# Mutations in a minibinder against a ribonuclease P protein

The binder covers a lysine-rich surface of the ribonuclease P protein component from Campylobacter majalis, where a helix near the N-terminus lies beside several strands bearing aromatic and aliphatic side chains.

Target sequence: MGFESLKDSKEFSLVYKEAKKWHSDVCVLFYKPSQENKIAVVASKKVGKAVVRNKSKRLLKSAFVSIARDGLVSQGTYVMIAKGGLDNFSFVNILKSLKWSMKKLGCLR

Starting design, a minibinder of 69 residues: EEIIEEFFRKFFEMAEKEKKKVTNMHFIISEDGTFLAIFYYDEKTGKTMQFFYDADIGEFDEFEIEFDQ

Predicted starting complex, target first:
């Protein structure tokens, strides 16, 4: 199952307007059912400087891809807003937190 | 209503303080009213930005929207 990046602010806007969201220690996860599989991972200024923000985004994206390779994620558009301190978590704990968030939103079986 | 006014006030205060040159601005509010965002282009930096408020966090924040990820 492959996911494409969101391409413009209009796509983000639609997700924020319509999606359900869940807060965890690692991110705010937005999920909107859709006919296309799309993903965005973003990090705010409060996460840190650019190096920390880029690492945090890569960690979240890698965790999501790992979960999706198991083949049980729902089709749709996902937006994740990274939270500060994420880069101090082990990858296993990031996976657990993200899986829990996805289960709470009903997008992981 | 009152949160929308405060949201725009905070946005313009931030934009003035950081000397942003704001263009192509548009606003959204989530269906449940708990998430507000302004998307804009900052001509000073050439970056597309999102300024937002999440009622569950109770804070204003922003990030650069990057489309290469």
């Amino acid at each position: 199952m492959g996911f494409e990046s969101l391409k413009d602010s209009k796509e983000f806007s639609l997700v924020y307007k319509e999606a359900k969201k869940w807060h965890s220690d690692v991110c705010v996860l937005f999920y909107k059912p859709s006919q296309e599989n799309k993903i965005a991972v973003v990090a705010s200024k409060k996460v840190g400087k650019a190096v920390v923000r880029n690492k945090s985004k890569r960690l979240l994206k890698s965790a999501f891809v790992s979960i999706a390779r198991d083949g049980l994620v729902s089709q749709g558009t996902y937006v994740m807003i990274a939270k500060g301190g994420l880069d101090n978590f082990s990858f296993v704990n990031i996976l657990k937190s993200l899986k829990w968030s996805m289960k709470k939103l009903g997008c992981l079986r | 209503e009152e949160i929308i006014e405060e949201f725009f006030r905070k946005f313009f205060e931030m934009a003035e303080k950081e000397k942003k040159k704001v263009t192509n601005m548009h606003f959204i509010i989530s269906e449940d009213g708990t998430f507000l965002a302004i998307f804009y282009y900052d001509e000073k930096t050439g970056k597309t930005m999102q300024f937002f408020y999440d009622a569950d966090i109770g804070e204003f924040d922003e990030f650069e929207i990057e489309f290469d990820q």

The binder meets this surface mainly through four strands, their adjoining loops and a C-terminal tail. All structures and outcomes described here are computational predictions, and none has been confirmed by experiment.

## Design 1: I28->V

With I28->V, in the first strand, the design is more likely to bind, by the model. Isoleucine rests against target Y16 alone, whereas valine meets target S13, Y16 and K17. Removing one carbon may let the strand settle closer to the target helix. The mutation is carried forward.

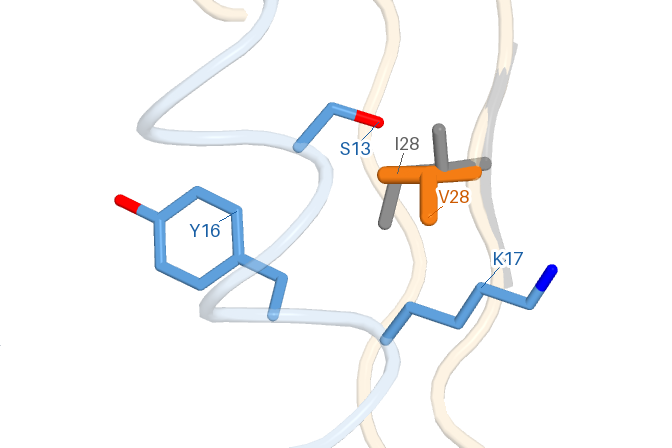
I28->V beside target S13, Y16 and K17, with the old side chain in gray, the new one in orange and target residues in blue. Here and below, any dashes link polar atoms that lie close in one sampled model; a bond that most other predictions lack is treated as absent in the text.

## Design 2: F67->V

The tail mutation F67->V leaves predicted binding essentially unchanged. Phenylalanine lies against target loop residues K7 and D8, while valine finds no lasting partner, suggesting that these contacts contribute little. The binder keeps F67.

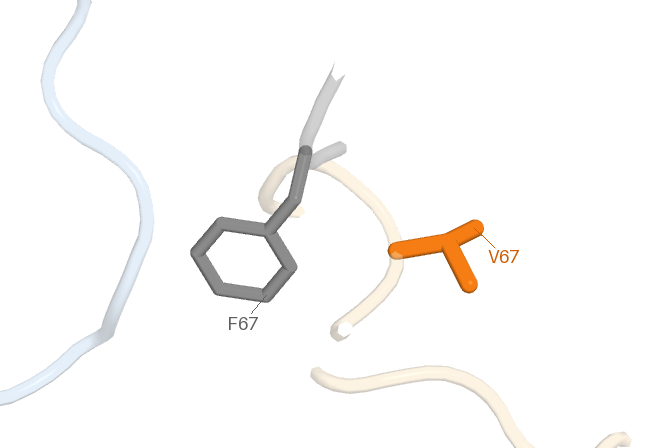
F67->V, with the old binder overlaid on the new pose and no target residue near enough to be drawn.

## Design 3: S30->Y

S30->Y, in the loop after the first strand, reduces predicted binding. Serine only grazes target Y16 and K17, whereas tyrosine hydrogen-bonds to the backbone of target A19 and K21 and leans on the latter. However, binder E31 and T34 lose their backbone hydrogen bonds to target K17 and K21, so accommodating the ring may cost more than it returns.

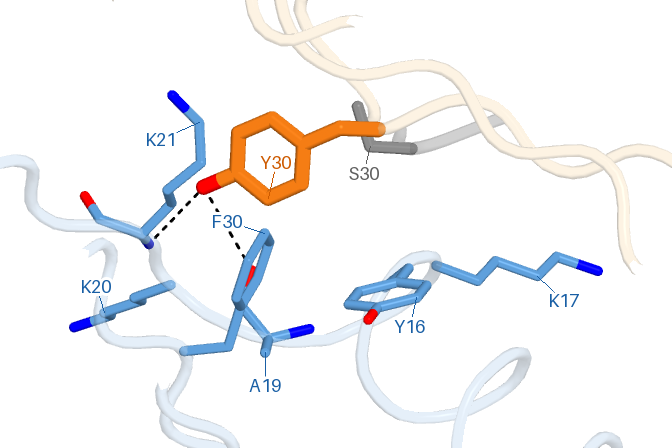
S30->Y with target Y16, K17, A19, K20, K21 and F30.

## Design 4: E62->D

By the model, E62->D in the fourth strand makes the design less likely to bind. Glutamate hardly reaches target S44 and K45 in the best design so far, while aspartate forms a salt bridge and a backbone hydrogen bond with K45. Elsewhere, binder I57 parts from target H23, and binder F63 from target I81. These packing losses may outweigh the polar gains.

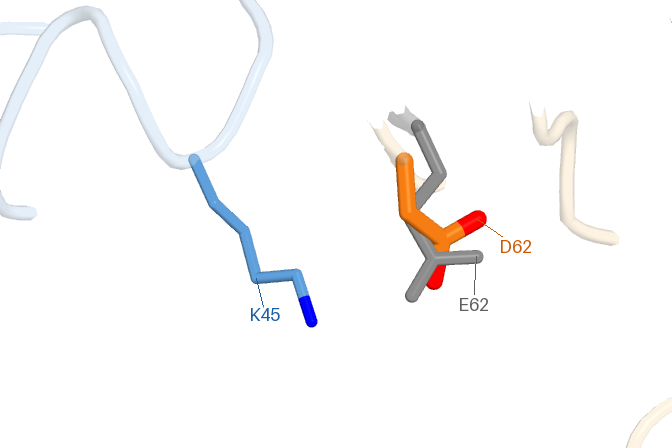
E62->D next to target K45.

## Design 5: F39->I

After F39->I, in the second strand, predicted binding is about the same. Both side chains sit against S9, F12, S13 and Y16 of the target helix, so an aromatic ring appears dispensable here. The mutation is not retained.

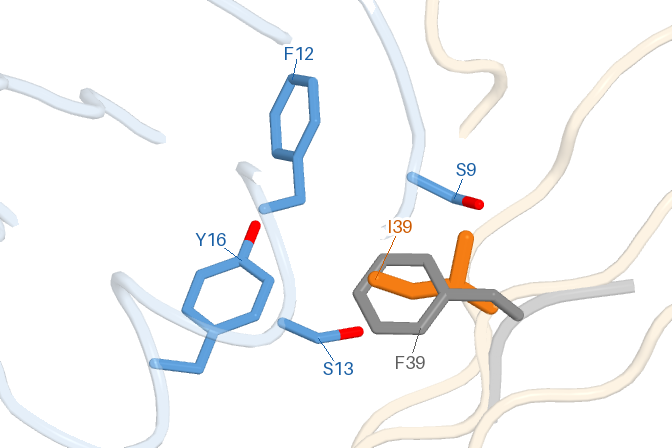
F39->I with target S9, F12, S13 and Y16.

## Design 6: E31->N + F39->I

Combining E31->N + F39->I makes no appreciable difference to predicted binding. In the binder loop, asparagine preserves the backbone-to-backbone hydrogen bond with target K17, adding a further hydrogen bond and packing with that residue. Isoleucine again covers the same helical patch as phenylalanine. Neither mutation is carried forward.

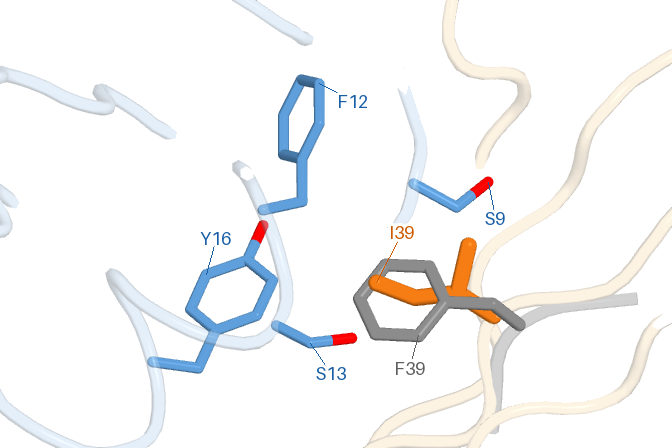
The F39->I mutation of this pair, beside target S9, F12, S13 and Y16.

## Design 7: F63->W

F63->W, in the fourth strand, lowers predicted binding. Phenylalanine touches target V42, S44 and I81, and tryptophan holds the first two but loses I81. Binder T34 also gives up its backbone hydrogen bond to target K21. The larger ring may fit poorly against the target strands.

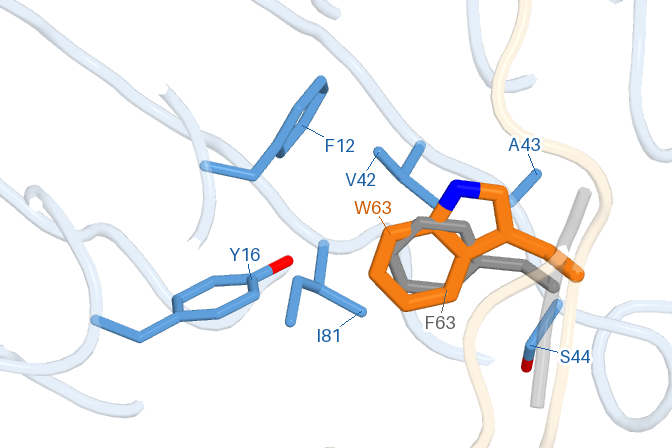
F63->W among target F12, Y16, V42, A43, S44 and I81.

## Design 8: V28->Y

With V28->Y, the design is far less likely to bind, by the model. Valine nestles against target S13, Y16 and K17, but the tyrosine variant cannot be placed on the target reliably, so its contacts are unknown. Limited room beside the helix would fit both this result and the advantage of valine over isoleucine.

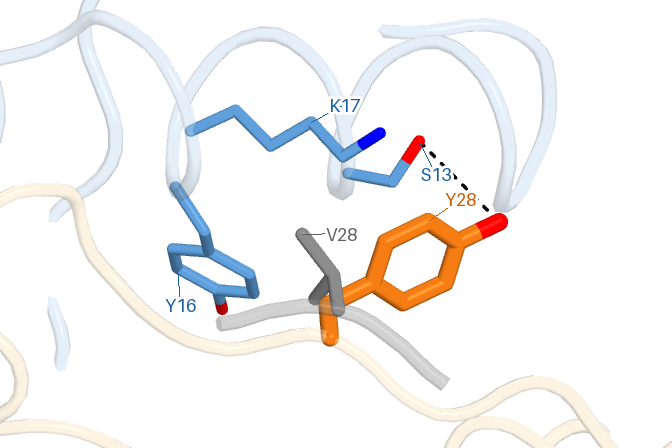
V28->Y with target S13, Y16 and K17.

## Design 9: F39->Y

F39->Y sharply reduces predicted binding. The ring still meets target S9, F12, S13 and Y16, but binder V28 loses target Y16, and binder T34 its backbone hydrogen bond to target K21. Since phenylalanine and isoleucine are both tolerated, the added hydroxyl is probably too polar or too long for this site.

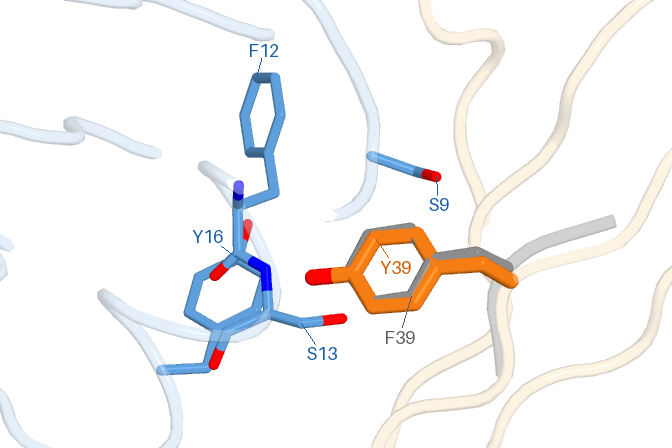
F39->Y beside target S9, F12, S13 and Y16.

## Design 10: F63->V

F63->V greatly improves predicted binding. Valine retains target V42 and S44 and exchanges I81 for A43. In the binder tail, F67 gains target F12 and D68 forms a salt bridge with target K61, although binder V28 and T34 suffer the same losses as in design 9. A compact, beta-branched residue favors strand geometry and may bring the fourth strand closer to the target. The best design so far now carries I28->V + F63->V.

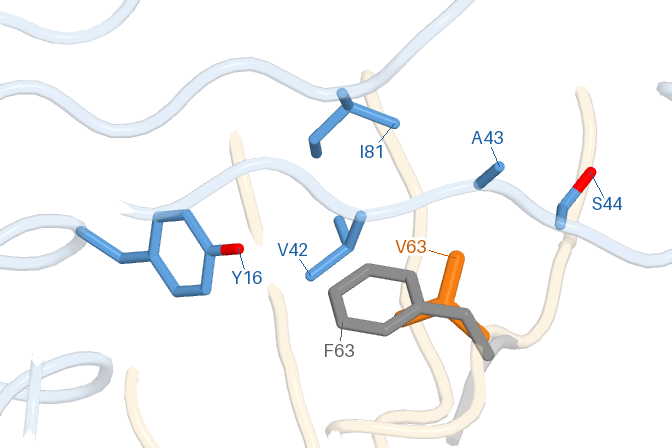
F63->V among target Y16, V42, A43, S44 and I81.

## Design 11: F52->L

The third-strand mutation F52->L yields a design that is less likely to bind, by the model. Phenylalanine presses against target I81, whereas leucine merely brushes it and target Y16. Binder F35 loses its hold on I81 too, which suggests that the larger ring supports a shared hydrophobic cluster.

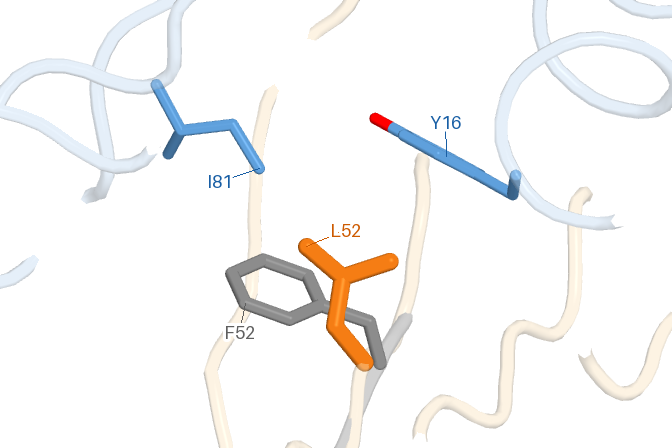
F52->L with target Y16 and I81.

## Design 12: I65->M + F67->D

With I65->M + F67->D, both in the tail, predicted binding is reduced. Methionine keeps isoleucine's contact with target F12 and adds target S9. Aspartate loses phenylalanine's contacts with target K7, D8 and F12, and the salt bridge from binder D68 to target K61 disappears. A charge near target D8 and F12 may be unfavorable, but the two mutations cannot be judged separately.

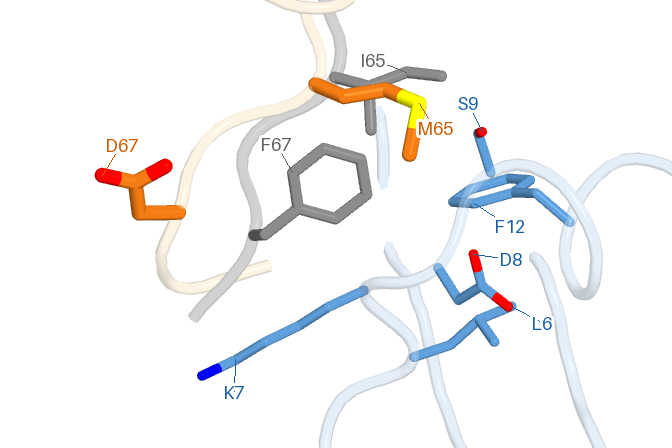
I65->M + F67->D near target L6, K7, D8, S9 and F12.

## Design 13: E31->N

E31->N on its own leaves predicted binding about level. Either residue lies against target K17 and shares a backbone-to-backbone hydrogen bond with it, an interaction that should depend little on side-chain charge. Binder D68 loses its salt bridge to target K61 at no evident cost. The binder keeps E31.

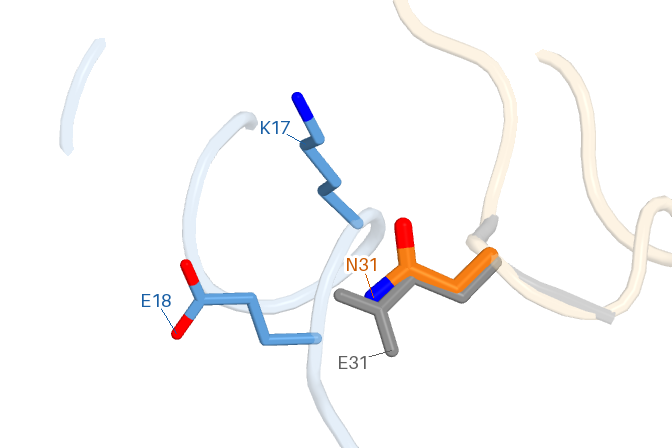
E31->N beside target K17 and E18.

## Design 14: V63->H

V63->H makes the design much less likely to bind, by the model. Histidine touches target V42 and S44 but lacks valine's contact with A43, and binder D68 separates from target K61. Like phenylalanine and tryptophan, histidine may be too bulky here, and its polarity may also suit target V42 poorly.

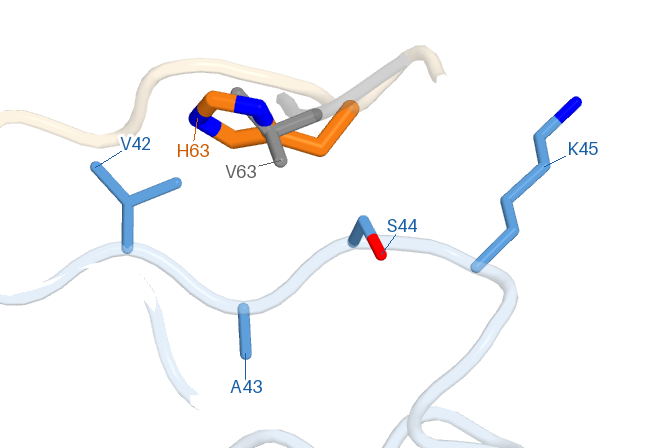
V63->H with target V42, A43, S44 and K45.

## Design 15: E64->D

Following E64->D, in the fourth strand, predicted binding is reduced. Glutamate makes only glancing contact with target V42, and aspartate has no consistent partner. The contacts do not explain the result, though aspartate's weaker preference for strands could contribute.

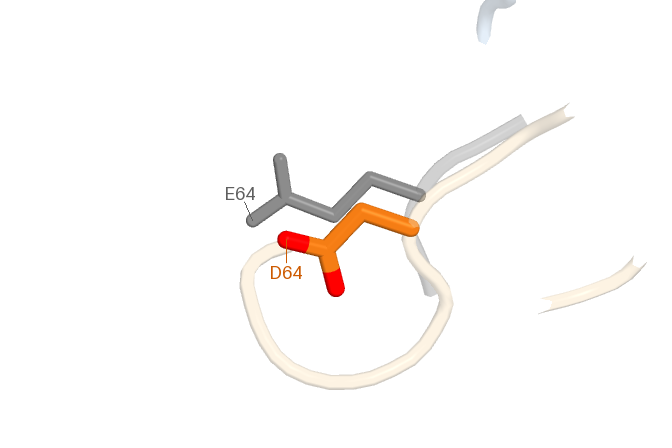
E64->D, with no target residue close enough to be shown.

## Design 16: I65->L + E66->D

Together, the tail mutations I65->L + E66->D improve predicted binding. Leucine keeps target F12 and adds target S9, which binder F67 now also reaches. Aspartate gives up glutamate's salt bridge with target K57, and binder D68 loses its bridge to target K61. Closer packing along the helix may outweigh these ion pairs, although neither mutation can be credited alone. Both are kept.

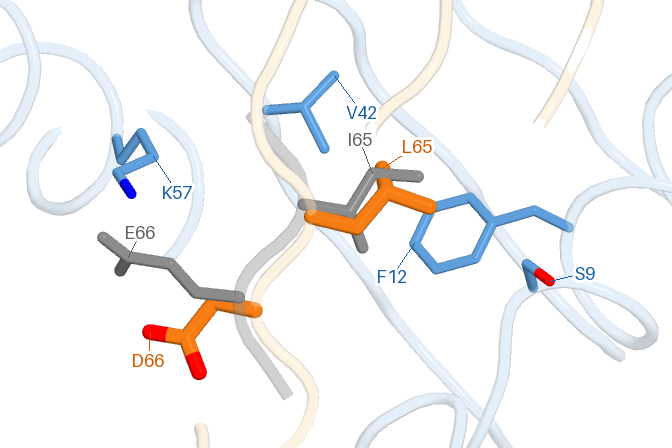
I65->L + E66->D with target S9, F12, V42 and K57.

## The best design and what the target favors

Design 16 is the best overall, carrying I28->V + F63->V + I65->L + E66->D. Its interface is modelled with confidence, and its predicted binding is greatly improved over the start.

Final sequence: EEIIEEFFRKFFEMAEKEKKKVTNMHFVISEDGTFLAIFYYDEKTGKTMQFFYDADIGEFDEVELDFDQ

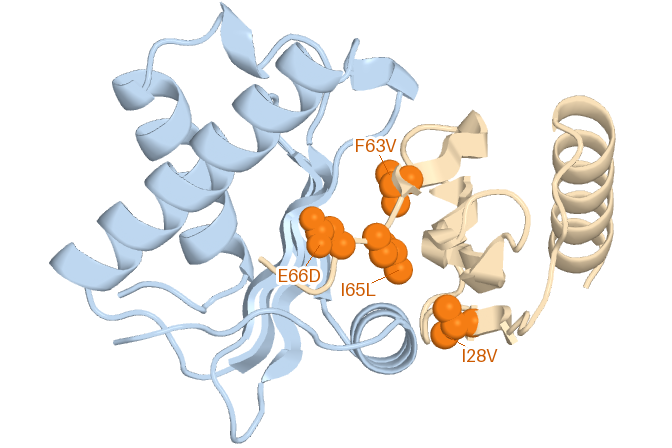
The whole final complex, with the target in pale blue, the binder in pale orange and side chains that differ from the start as orange spheres.

The predictions favor closely fitted hydrophobic side chains at the center of the interface. Valine is the preferred residue among those tried at binder position 28, against target S13 and K17, and at position 63, against target V42, A43 and S44. Binder position 39 accepts phenylalanine or isoleucine beside target F12 and Y16. Position 52 favors phenylalanine over leucine, joining binder F35 on target I81. In the tail, binder L65 and F67 cover target S9 and F12.

Polar contacts surround this center. Binder D54 and D56 pair with target K21, binder E59 pairs with target K46, and binder Q50 and D61 hydrogen-bond to target Y16 and S44, respectively, although none of these is tested by mutation.

The predictions disfavor rings at binder positions 28 and 63, tyrosine at 30 and 39, and shortening the strand glutamates at 62 and 64 to aspartate. Although the target surface is rich in lysine, an added salt bridge or hydrogen bond does not reliably improve predicted binding, and the fit of the nonpolar side chains appears to matter more.